# Designing a nanobody against a Pseudomonas plecoglossicida DUF3298 domain-containing protein

Target sequence: MKITKADIEGDFLNVVAEGYFFGHGAGSAANRVISVNLNLKTGEPVEFKDLFRAGYIKPINQLTASRLSSQIPDHWFETVTDDQCYYFDSSYLNLCFSEYGVASGANGNVTVSIKIKDLRGFVSLNGPLAFAF

Starting nanobody, numbered sequentially along the chain: QVQLVESGGGSVQPGESLRLSCQASGRSVSTLSMAWYRQAPGKQRELVARISTRGKIKYGDSAWGRFTISRDNTRNTVYLQMTSLNVEDTAVYYCNGLSGNGGSGRDFGAYWGRGTQVTVSS

Every structure and binding outcome here is a computational prediction, not a measurement.

## N to V at position 101, F to I at position 108

Q: Are these changes predicted to weaken or strengthen binding?

A: They weaken it, and no reliable pose emerges. In the starting baseline, binder N101 hydrogen-bonds to the target's T79 backbone and touches its F77, F97 and V102, while binder F108 rests against target F21 and R32. Valine's side chain cannot hydrogen-bond and isoleucine lacks a ring, so either loss may matter.

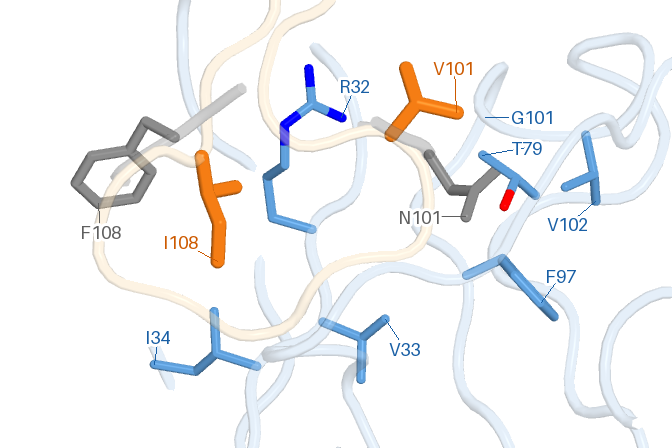
N to V at position 101 and F to I at position 108 near target R32, T79 and F97, with old side chains gray, new ones orange and target residues blue. Throughout, dashed lines are the polar contacts of just the one model drawn; only those that persist from model to model count as bonds in the text.

## R to Q at position 50

Q: Does this change leave predicted binding unchanged?

A: Yes, roughly. Glutamine lies against target W76 as arginine did, suggesting that this CDR2 position needs no positive charge. The baseline stays.

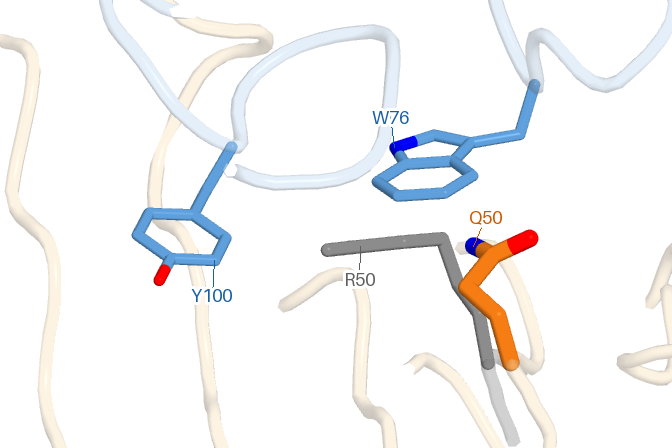
R to Q at position 50, with target W76 and Y100.

## R to Y at position 50, L to Q at position 98

Q: Would this variant hurt the binder's modelled grip?

A: No, it would improve it greatly. Binder Y50 offers target W76 an aromatic partner. In CDR3, where leucine only touched target G101, Q98 hydrogen-bonds to the target's E99 and G101 backbones and meets its Y100. Binder G102 and G103 also gain backbone hydrogen bonds to target S98 and C85, respectively. Neither change is tested alone, and both enter the baseline.

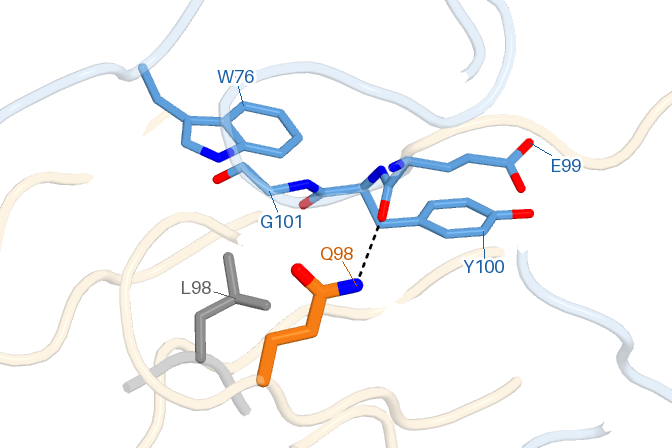
L to Q at position 98, with target E99, Y100 and G101.

## S to K at position 52, S to T at position 104

Q: Would you expect these changes to help the binder engage the target?

A: No, they should hinder it severely, leaving no credible pose. Binder S52 and S104 hydrogen-bond to target E78 and D83, respectively. Lysine could pair with an acid and threonine keeps a hydroxyl, so size or shape may be the problem, at either site.

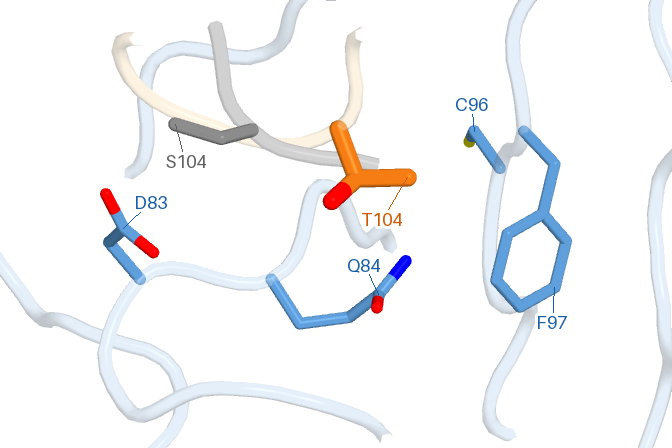
S to T at position 104, with target D83 and Q84.

## S to F at position 104

Q: Does this change weaken or strengthen predicted binding?

A: It weakens it. The ring reaches target I34 and C85 but gives up serine's hydrogen bond to target D83, and binder G103 loses its bond to C85. The added nonpolar contact apparently does not repay those losses.

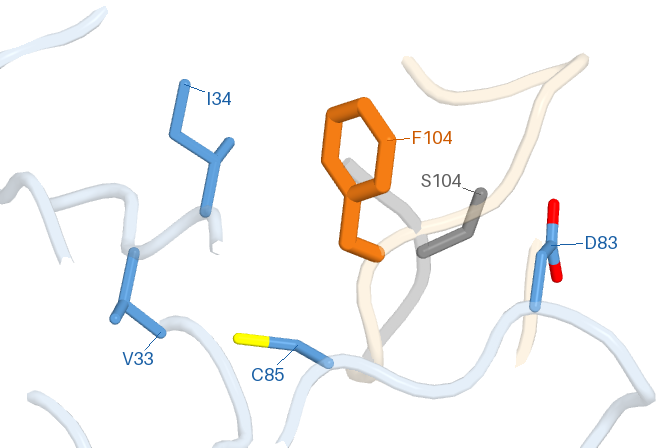
S to F at position 104, with target I34, D83 and C85.

## Y to D at position 50, S to N at position 104

Q: Do these changes leave modelled binding unchanged?

A: No, it drops sharply, with no dependable pose. Aspartate puts a short, charged group where tyrosine covered target W76, and asparagine may not reproduce serine's bond to target D83. Their effects cannot be separated.

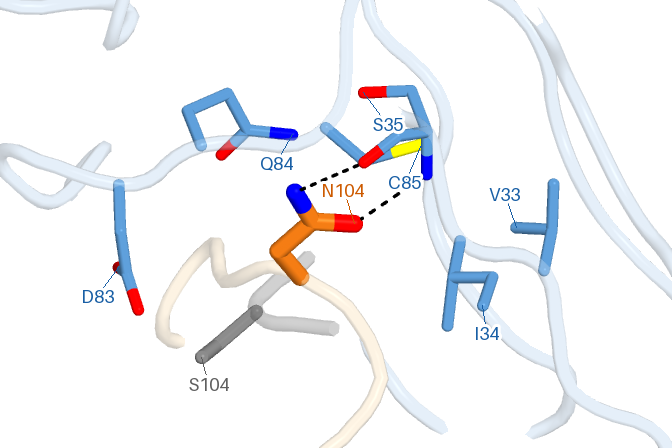
S to N at position 104, with target I34, D83 and C85.

## G to Y at position 103

Q: Would this variant hurt the predicted grip?

A: Yes, it would weaken it. Tyrosine touches target F97 and G101, but glycine's backbone bond to target C85 disappears, and binder N101 leaves target V102. The ring may push CDR3 out of place.

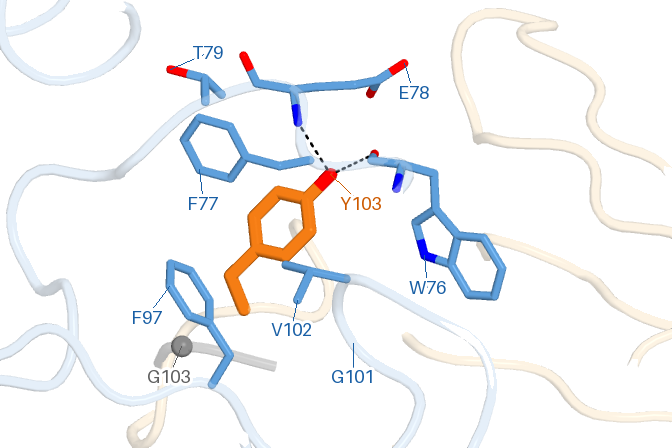
G to Y at position 103, with target F97, G101 and V102.

## Y to M at position 50, K to F at position 56

Q: Would you expect these changes to help engagement?

A: No, they should hinder it. Methionine still meets target W76, but where CDR2's lysine lay against target E78, phenylalanine only grazes W76 and E78. Farther away, binder N101 loses its hold on target T79, F97 and V102.

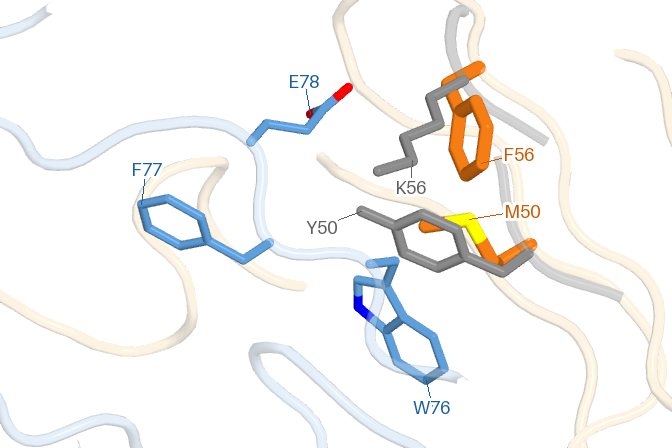
Y to M at position 50 and K to F at position 56, with target W76 and E78.

## K to F at position 56

Q: Is this change alone predicted to weaken or strengthen binding?

A: It weakens it, even with binder Y50 retained. Again the ring hardly reaches target W76 or E78. A flexible, positive lysine probably suits the acidic E78 better.

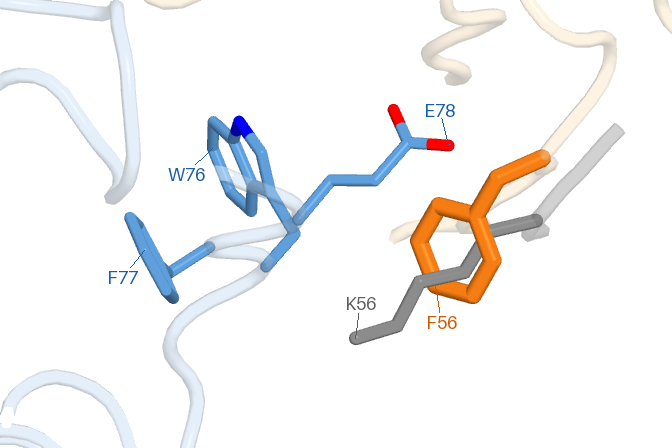
K to F at position 56, with target W76, F77 and E78.

## G to S at position 103, F to V at position 108

Q: Do these changes leave predicted binding unchanged?

A: No, it goes down. Serine keeps the backbone bond to target C85 and touches target F97, which binder N101 no longer reaches. Valine trades phenylalanine's contacts with target F21 and R32 for I34. Crowding at one site or lost ring surface at the other could be responsible.

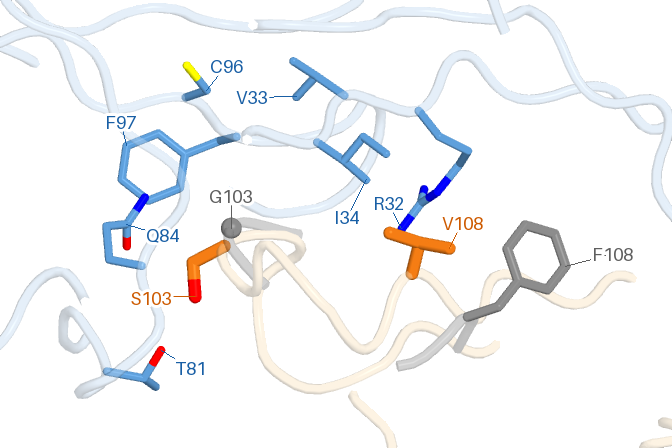
G to S at position 103 and F to V at position 108, with target R32, I34 and F97.

## Y to L at position 50

Q: Would this variant hurt the modelled grip?

A: Yes, it would weaken it, although leucine still touches target W76 and binder R106 gains a salt bridge to target D83. The contacts do not explain the drop, but a flat ring may fit tryptophan better than a branched chain does.

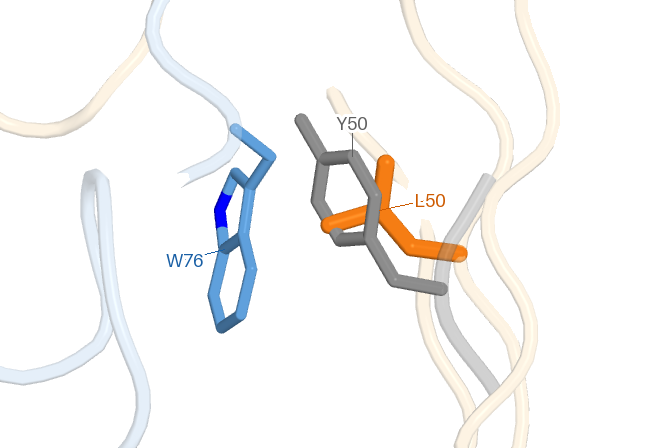
Y to L at position 50, with target W76.

## G to K at position 102, G to L at position 103

Q: Would you expect these changes to help engagement?

A: No, they should hinder it badly, and no convincing pose remains. These binder glycines bond through their backbones to target S98 and C85. Two large side chains plausibly prevent such a close approach.

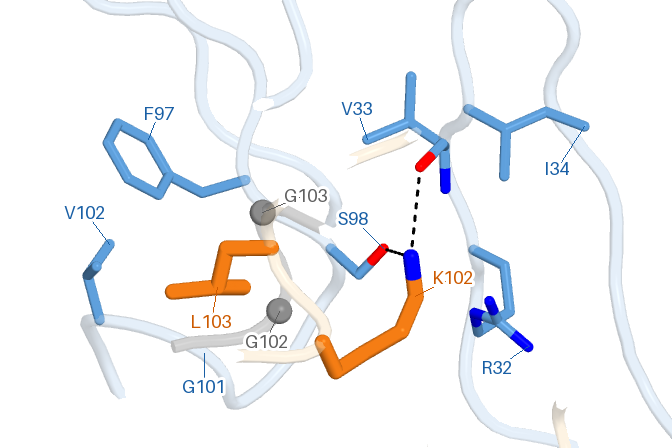
G to K at position 102 and G to L at position 103, with target F97, S98 and V102.

## G to I at position 105

Q: Does this change weaken or strengthen computed binding?

A: It strengthens it. Glycine only brushed target I34, whereas isoleucine nestles against target D83 and C85 and forms a backbone hydrogen bond with D83. Binder R106 adds a backbone bond and a salt bridge to D83. This CDR3 position seems to have room for a hydrophobic side chain that steadies the loop. I105 joins the baseline.

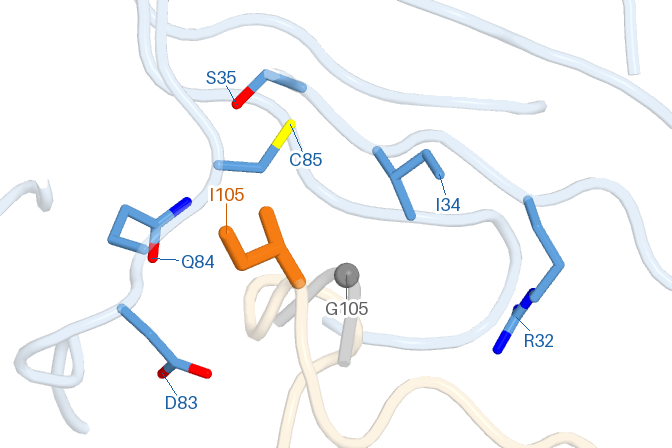
G to I at position 105, with target I34, D83 and C85.

## S to T at position 52, G to Q at position 103

Q: Do these changes leave predicted binding unchanged?

A: No, it falls steeply. Threonine keeps the hydrogen bond to target E78. Glutamine keeps the backbone bond to target C85 and adds contacts with target T79, Q84 and F97. Binder K56 loses target W76 and E78, and binder Q98 loses target R32, but the contacts hardly explain so large a fall.

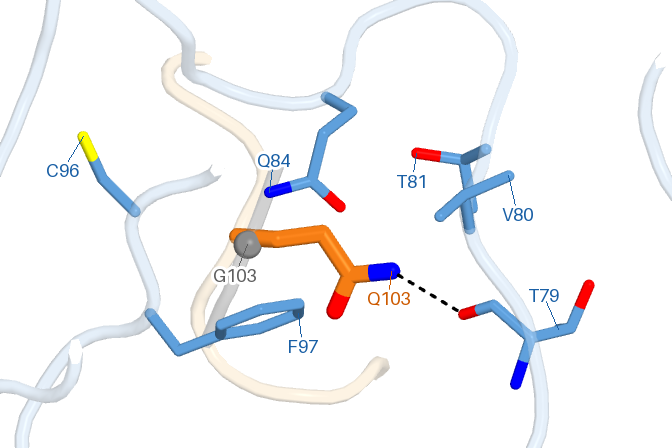
G to Q at position 103, with target T79, Q84 and F97.

## N to S at position 101, G to D at position 103

Q: Would this variant hurt the predicted grip?

A: Yes, it would weaken it greatly, leaving no trustworthy pose. Serine may be too short to copy asparagine's bond to the target's T79 backbone, while aspartate adds bulk and charge where glycine bonded to target C85. Either could be at fault.

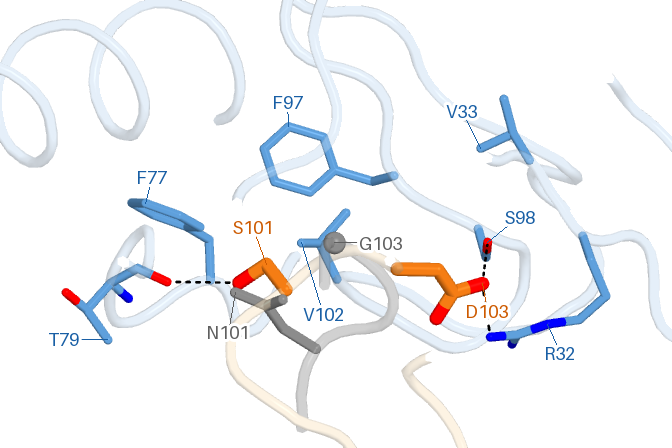
N to S at position 101 and G to D at position 103, with target T79, F97 and V102.

## G to T at position 102

Q: Would you expect this change to help engagement?

A: No, it should hinder it. Threonine touches target G101 but forfeits glycine's backbone bonds to target S98, and binder N101 loses its bond to target T79. Even a modest branched side chain seems to distort this stretch.

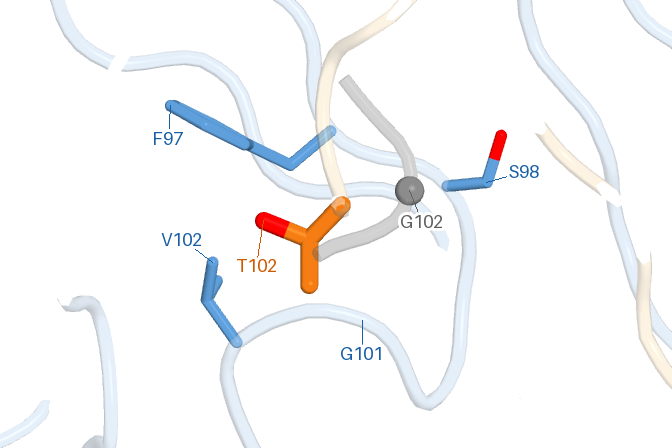
G to T at position 102, with target S98 and G101.

## S to A at position 33, A to L at position 110

Q: Are these changes predicted to weaken or strengthen binding?

A: They strengthen it. Position 33, in CDR1, makes no lasting target contact before or after. In CDR3, alanine touched target R32, whereas leucine reaches target F21 and Y100, natural partners for a hydrophobic chain. That packing may contribute, though an indirect effect of binder A33 cannot be excluded. Both changes are kept.

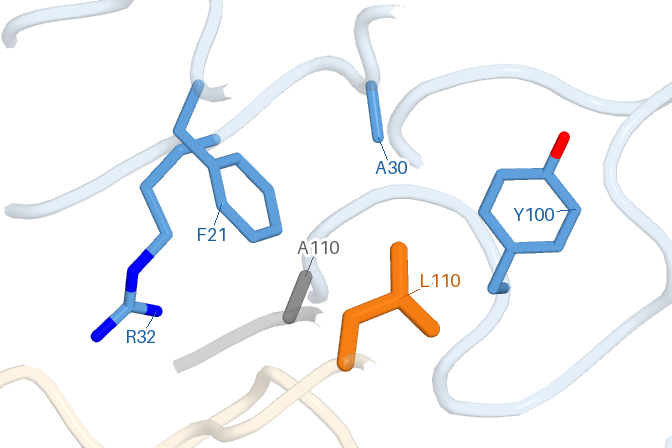
A to L at position 110, with target F21, R32 and Y100.

## What this target wants from a binder

The best design carries A33, Y50, Q98, I105 and L110. Its interface is confidently modelled, and its predicted binding is far better than the starting nanobody's.

Final sequence: QVQLVESGGGSVQPGESLRLSCQASGRSVSTLAMAWYRQAPGKQRELVAYISTRGKIKYGDSAWGRFTISRDNTRNTVYLQMTSLNVEDTAVYYCNGQSGNGGSIRDFGLYWGRGTQVTVSS

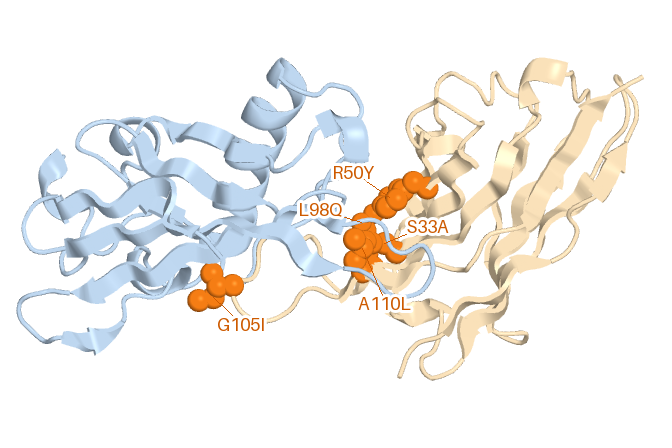
The final complex, with the target pale blue, the binder pale orange and side chains that differ from the start as orange spheres.

The predictions favor a CDR3 held close by hydrogen bonds. Binder Q98 reaches the target backbone around Y100, and N101 reaches it at T79. Glycines at binder positions 102 and 103 bond to target S98 and C85, while binder S104 and R106 engage target D83 with a hydroxyl and a positive charge.

They favor hydrophobic bulk at particular sites: binder I105 against target I34 and C85, F108 against target F21 and R32, and L110 against target F21 and Y100. Framework Y37 and W112 also flank target Y100. In CDR2, they favor an aromatic residue at position 50, a small serine at 52 and lysine at 56, around target W76 and E78.

Avoid side chains at binder positions 102 and 103, phenylalanine at 56 or 104, and leucine in place of Y50. Every variant replacing binder S52, N101 or F108 also fares worse in the predictions, though always alongside another change. New contacts alone are a poor guide, especially when they cost existing backbone hydrogen bonds.